Mutational analysis of a minibinder against CysO-cysteine peptidase

The target is CysO-cysteine peptidase from Chloroflexota, possibly a single domain of the protein. The site centres on a helix bearing both hydrophobic and charged side chains, together with nearby loops.

Target sequence: MGHLDPETEPLDLTVEGARRILAHVQAEWPLEACGLLGGIGRRVLAVYPTRNELASPVRYRVHPEDLIRVIQELERQGWELVGIYHSHPHGPPAPSATDVAEAYYPEAVYVIAAPVHGEWRLRAFRIASGAVREVPIRLVE

Starting binder, 72 residues: SSAEAEAEIERLRAKKREILRMMSDVLAVSQDPDASDEERAEARAFLAELFPHIRRLDEERRRIRELRRRLQ

This is the structural model for those sequences.
Amino acid sequence: MGHLDPETEPLDLTVEGARRILAHVQAEWPLEACGLLGGIGRRVLAVYPTRNELASPVRYRVHPEDLIRVIQELERQGWELVGIYHSHPHGPPAPSATDVAEAYYPEAVYVIAAPVHGEWRLRAFRIASGAVREVPIRLVE
Amino acid sequence: SSAEAEAEIERLRAKKREILRMMSDVLAVSQDPDASDEERAEARAFLAELFPHIRRLDEERRRIRELRRRLQ
Repeated sequence: MGHLDPETEPLDLTVEGARRILAHVQAEWPLEACGLLGGIGRRVLAVYPTRNELASPVRYRVHPEDLIRVIQELERQGWELVGIYHSHPHGPPAPSATDVAEAYYPEAVYVIAAPVHGEWRLRAFRIASGAVREVPIRLVE
Repeated sequence: SSAEAEAEIERLRAKKREILRMMSDVLAVSQDPDASDEERAEARAFLAELFPHIRRLDEERRRIRELRRRLQ
């Protein structure tokens, strides 16, 4: 664990956290769902589903009220914004050019939920300086 | 020094909390159905200008933490 490249250090996500993300993205289909992941380092301690201000099947924007509320909660907890998730209801299971251009939180892990062969899959990415690198997701109990 | 870095991190935290409180007030104006279209648009524009400030504070705190780690 301590020998991993920090750039590729896994995102630790609980089975319950993953289930919560997937339930949210399925409930919003065919619209893009989005939300925030709070915690410490690469360990997700809470999943915060948010509204998509755009109500769109092809774009997302975390609703400003939800974004402000979650950031305030993270500050109160002493936590960080570990990640940001959204769904691609029609694929692809990777960041779009818009996702790359609007990745304003380079230290956060961007999690994409998308259907692959009829099943929702989660994939995680670091997006910084226009570069995209996939990050392993480690499901923990 | 590590003490100086921690003091600066705390100052930035306090400033972030102040800006977040202001953002909540501005957001309320941007969503007020009794406000004019112009007032809501101005509030939205102001709010959009404040998010980069929050991100810049977070980046600065991260930079100071990195420096603190190297001093240890």

Two binder helices face the site. Each variant is compared with the baseline, the best design up to that point. All structures and binding effects are model predictions, and experiments might show otherwise.

1. S24L replaces a serine in binder helix 1 that hydrogen-bonds to target Gln72. Against the target, this variant is predicted to perform far better than the starting design, and it becomes the baseline. Leu24 rests against target Ile68, Arg69 and Gln72, while binder Leu27 loses contact with Ile68. Covering this nonpolar surface is probably worth more than the hydrogen bond.

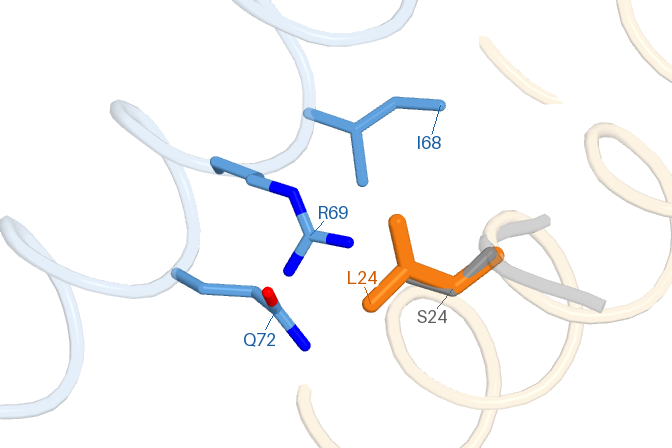
S24L beside target Ile68, Arg69 and Gln72, with the old side chain gray, the new one orange and target residues blue. These views use one predicted model apiece and draw its polar contacts as dashes; a bond that most other predictions lack is treated as absent in the text.

2. R13E+K16S changes two helix 1 residues that form salt bridges with target Glu75; Arg13 also hydrogen-bonds to its backbone. The modelled complex is likely far looser than with the baseline, which is retained. No reliable binding pose emerges. Removing both positive charges and adding a negative one plausibly disrupts the attachment to Glu75, though the two effects cannot be separated.

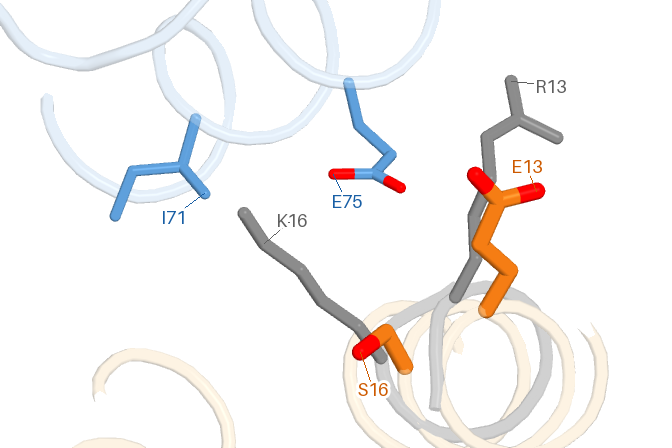
R13E+K16S laid onto the baseline pose, with target Ile71 and Glu75.

3. R21E reverses the charge of a helix 1 arginine that only grazes target Gln72. It is a predicted gain for binding and is carried forward. Glu21 hydrogen-bonds to Gln72, so the benefit may come from giving that amide a well-placed acceptor.

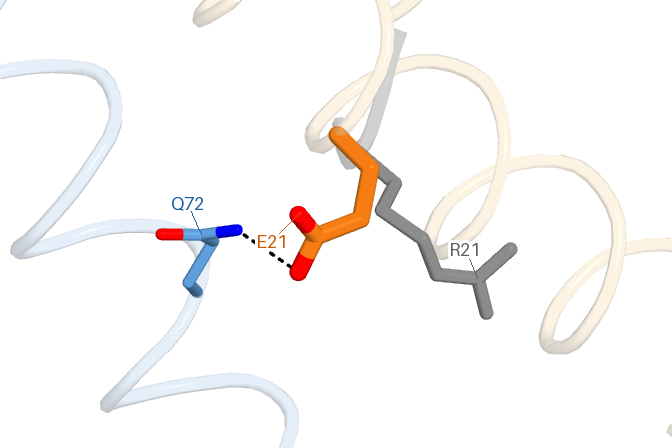
R21E beside target Gln72.

4. M22F alters a helix 1 methionine with no persistent target contact. The computed verdict is that it is inconsequential, and Met22 stays. Phe22 does not engage the target either, which probably explains why the aromatic ring adds nothing.

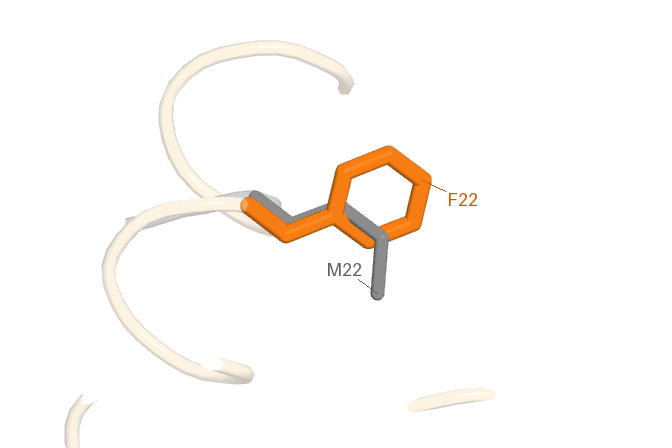
M22F, with no target residue near enough to draw.

5. L24Q+R55W replaces Leu24, which lies against target Ile68 and Arg69, and Arg55 of helix 2, which lies against target Tyr104 and Tyr105. This variant is predicted to perform far worse than the baseline and is dropped. The binder shifts: Gln24 only brushes target Ile68 and Gln72, and Trp55 meets target Leu81, Tyr105 and Ala108. Binder Gln31 gains a hydrogen bond to target Glu65, but binder Glu21 loses its bond to Gln72. Lost hydrophobic packing, the bulk of tryptophan or both could be responsible.

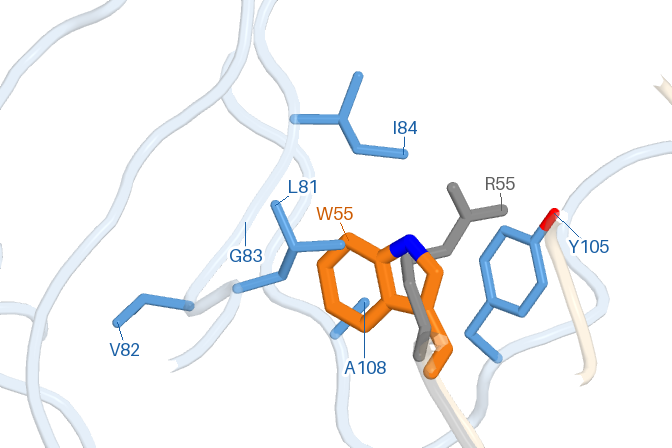
R55W with the old binder laid onto the new pose, among target residues including Leu81, Tyr105 and Ala108.

6. L27R changes a helix 1 leucine that sits against target Pro64 and Glu65. The complex is expected to be much looser than with the baseline, so Leu27 is kept. The variant cannot be placed with confidence. Although an acidic partner is nearby, a long, charged side chain may be a poor substitute for leucine against the proline ring.

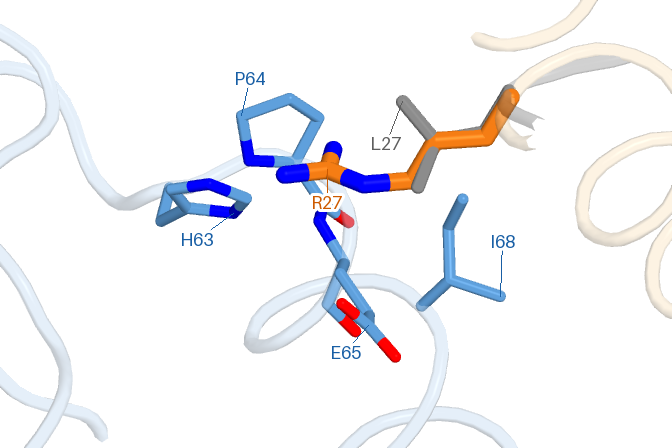
L27R laid onto the baseline pose, with target His63, Pro64, Glu65 and Ile68.

7. L27Y+R61Q changes the same leucine along with Arg61 of helix 2, which forms a salt bridge with target Glu75. The pair is binding-neutral in the prediction and is not adopted. Tyr27 keeps the contacts with target Pro64 and Glu65 and adds His63, while Gln61 has no stable partner. Both mutations may be tolerated, or the added packing may offset the lost salt bridge.

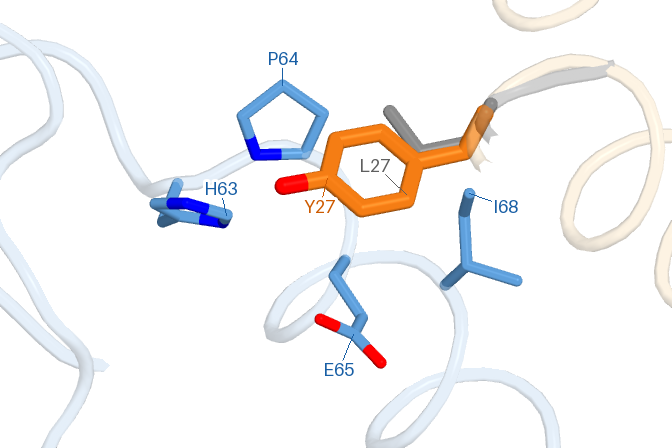
L27Y beside target His63, Pro64, Glu65 and Ile68.

8. L24V+F51Y alters Leu24, in contact with target Ile68 and Arg69, and Phe51 of helix 2, which covers target Pro64, Leu67 and Ile68. The computed verdict is strongly detrimental, and the baseline stands. No dependable pose is found. Valine has less reach than leucine and suits helices less well, and tyrosine brings a hydroxyl to a nonpolar patch; either could contribute.

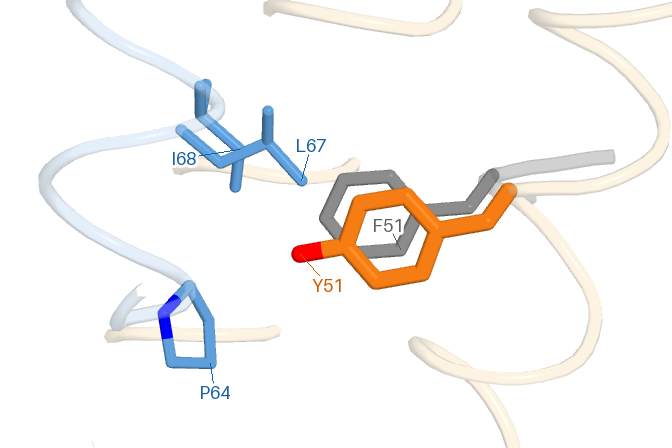
F51Y beside target Pro64, Leu67 and Ile68.

9. L20N replaces a helix 1 leucine lying across target Ile71 and Gln72. Against the target, this variant is predicted to perform far worse than the baseline, and it is set aside. Its binding geometry is uncertain, but a short, polar amide probably cannot supply the hydrophobic cover that leucine gives Ile71.

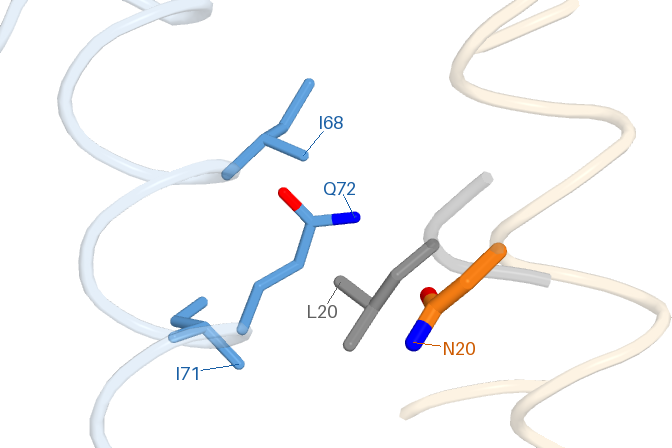
L20N laid onto the baseline pose, with target Ile68, Ile71 and Gln72.

10. F51Y+R61N changes Phe51, on target Pro64, Leu67 and Ile68, and Arg61, paired with target Glu75. The modelled complex is likely far looser, so neither mutation is kept. Tyr51 still meets Leu67 and Ile68 but leaves Pro64, and Asn61 makes no lasting contact. Variant 7 loses the same salt bridge without a net penalty, which points toward the tyrosine hydroxyl as the cause, although F51Y is not isolated.

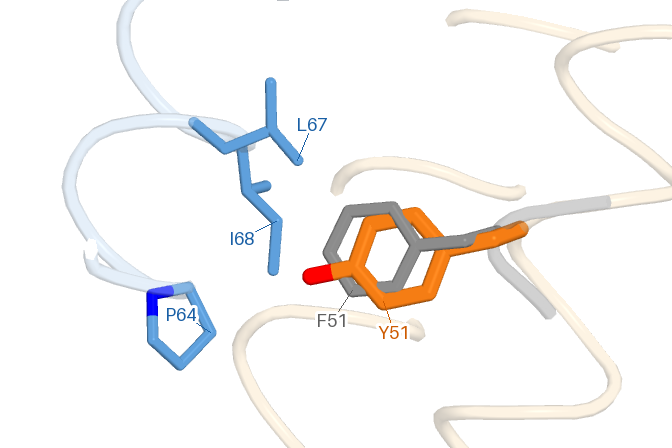
F51Y with target Pro64, Leu67 and Ile68.

11. R55H+R62N replaces two helix 2 arginines: Arg55 rests on target Tyr104 and Tyr105, and Arg62 lightly touches target Glu107. The pair is a predicted loss for binding and is discarded. His55 contacts target Pro106 instead, and Asn62 grazes target Glu80. Binder Arg65 gains a salt bridge to Glu80, while binder Arg61 loses its bridge to Glu75. The shorter side chains may hold the tyrosine-bearing loop less well.

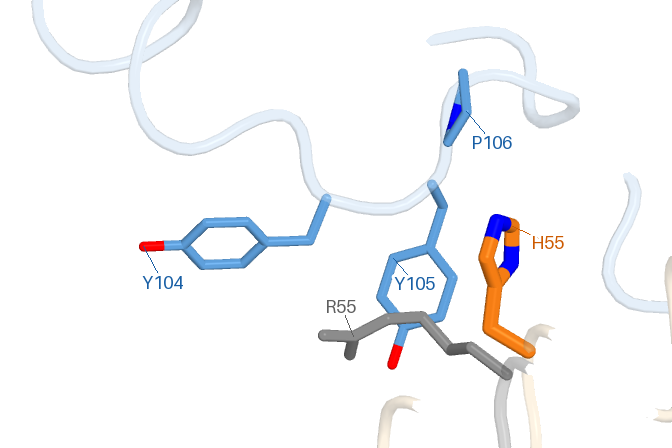
R55H beside target Tyr104, Tyr105 and Pro106.

12. L20Y puts an aromatic residue in place of the leucine on target Ile71 and Gln72. The prediction marks it as strongly detrimental, and Leu20 remains. The binder finds no well-defined pose. Since asparagine also fares badly here, the position appears to need both nonpolar character and roughly the size of leucine.

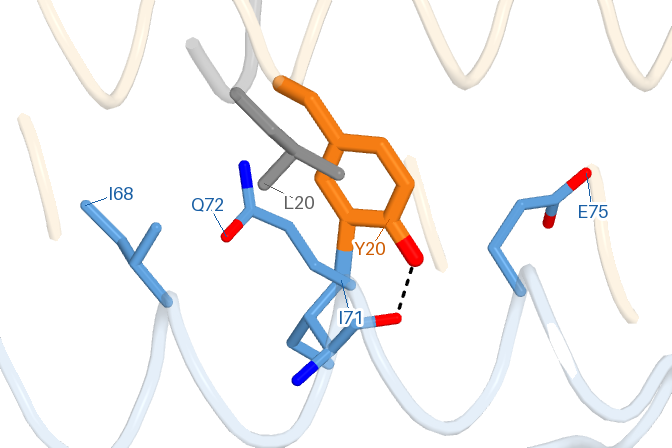
L20Y with target Ile68, Ile71, Gln72 and Glu75.

13. K16Y+R62W changes Lys16, which lies along target Glu75 and forms a salt bridge with it, and Arg62, in marginal contact with target Glu107. This variant is expected to perform far worse than the baseline and is not retained. No trustworthy pose results. Loss of the lysine charge is a plausible cause, but the tryptophan may also contribute.

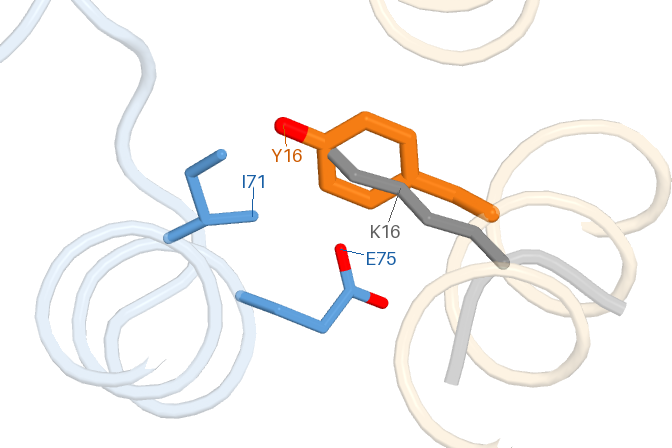
K16Y with target Ile71 and Glu75.

14. Q31E+R65T alters Gln31 of helix 1, which just reaches target His63, and Arg65 of helix 2, which has no persistent contact. The modelled complex is likely tighter, and both mutations enter the baseline. Glu31 sits near the like charge of target Glu65, and Thr65 does not engage the target. Binder Arg17 now rests on target Glu75, and binder Arg61 moves its salt bridge from Glu75 to target Glu80. This rearrangement may help, but the mutated residues' own contacts do not explain the gain.

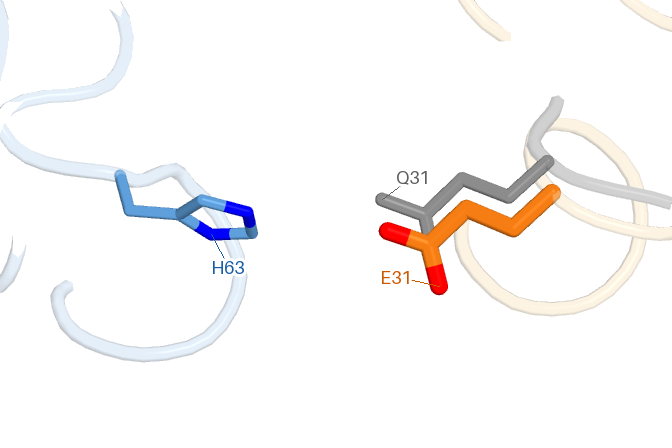
Q31E beside target His63.

15. R13H+L27E replaces Arg13, which holds target Glu75 by a salt bridge and a backbone hydrogen bond, and Leu27, on target Pro64 and Glu65. The pair is a computed loss for binding, leaving the baseline unchanged. His13 touches and hydrogen-bonds to Glu75 without a salt bridge. Glu27 keeps leucine's contacts and adds target Ile68, but brings a negative charge near Glu65. Poorer charge pairing at either position may outweigh the new contacts, which include a hydrogen bond from binder Glu31 to target His63.

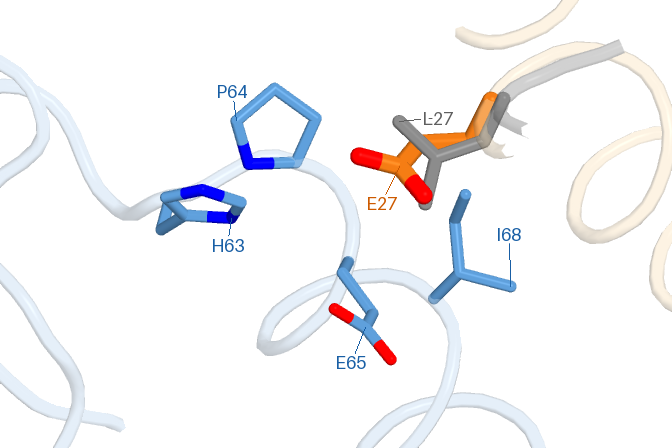
L27E beside target His63, Pro64, Glu65 and Ile68.

16. K16Y, on its own, replaces the lysine paired with target Glu75. The computed verdict is strongly detrimental, so Lys16 stays. The variant has no reliable pose. This mutation is thus sufficient for a large predicted loss without R62W, probably because tyrosine cannot balance the glutamate's charge.

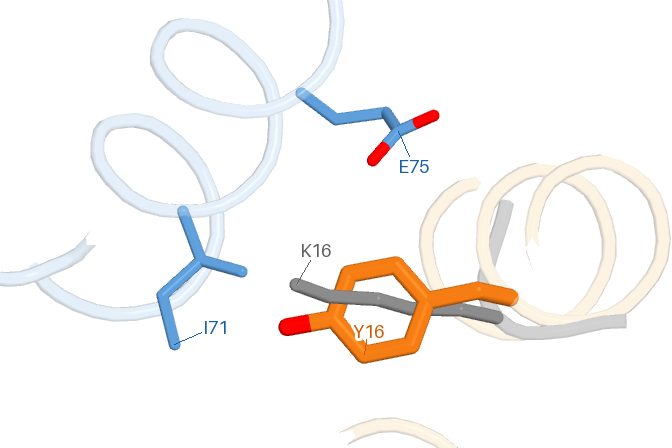
K16Y beside target Ile71 and Glu75.

17. K15E+P52A changes Lys15 of helix 1 and Pro52 of helix 2, neither in sustained contact with the target. This variant is predicted to perform better than the baseline and replaces it. Neither new residue engages the target; binder Arg17 loses contact with target Glu75, and binder Asp58 comes close to that like charge. These contacts do not account for the gain. Alanine in place of proline might steady the helix beside binder Phe51, but neither mutation is tested alone.

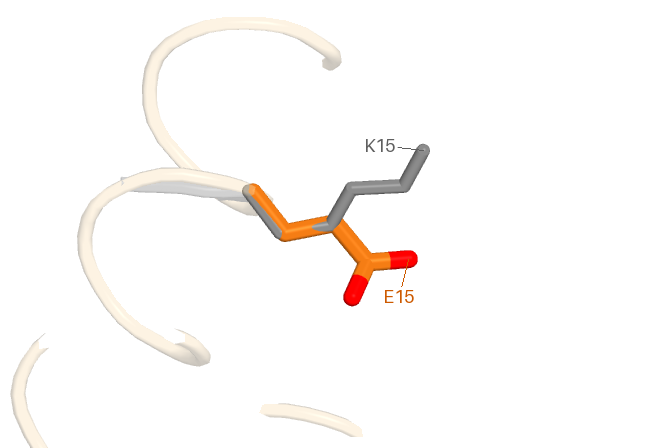
K15E, with no target residue close enough to show.

18. K16Y is applied to the updated baseline, where Lys16 still lies against target Glu75 in a salt bridge. The complex is predicted to be far looser, and the mutation is rejected. This time a pose is obtained, with Tyr16 against target Ile71 and Glu75, and binder Arg17 and Arg61 forming salt bridges to Glu75. These additions apparently cannot replace a lysine at position 16.

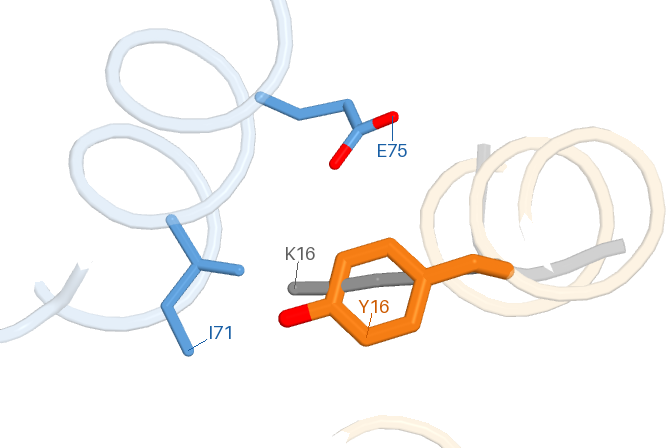
K16Y shown with target Ile71 and Glu75.

The best design overall is variant 17, which carries K15E+R21E+S24L+Q31E+P52A+R65T. It is predicted to bind far better than the starting design, and its interface is modelled with confidence.

Final sequence: SSAEAEAEIERLRAEKREILEMMLDVLAVSEDPDASDEERAEARAFLAELFAHIRRLDEERRRITELRRRLQ

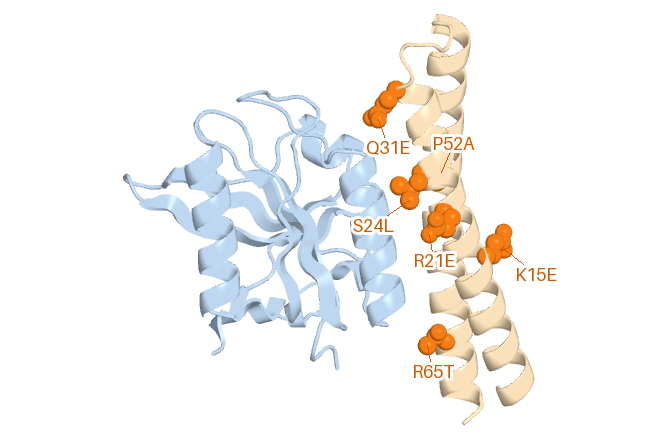
The whole final complex, with the target pale blue, the binder pale orange and side chains that differ from the start as orange spheres.

For this target, the predictions favor a hydrophobic binder face along the target helix from Pro64 to Gln72. Binder Leu20 covers target Ile71, Met23 and Leu24 meet Ile68, Leu27 sits on Pro64, and Phe51 spans Pro64, Leu67 and Ile68. Leucine is the preferred side chain among those tried at binder positions 20 and 24, while position 27 may also accept tyrosine.

Around that face, the predictions favor the binder's positive Arg13 and Lys16 against target Glu75, a hydrogen-bond acceptor such as Glu21 for target Gln72, and the long side chains of Arg55 and Arg62 against target Tyr104, Tyr105 and Glu107. Q31E+R65T and K15E+P52A are favored as pairs, with no clear explanation in their contacts. In the binder, the predictions argue against tyrosine at 16, asparagine or tyrosine at 20, and arginine at 27. Evidence from paired mutations alone also cautions against removing the positive charge at 13, and against glutamine or valine at 24, glutamate at 27, tyrosine at 51, and tryptophan or histidine at 55.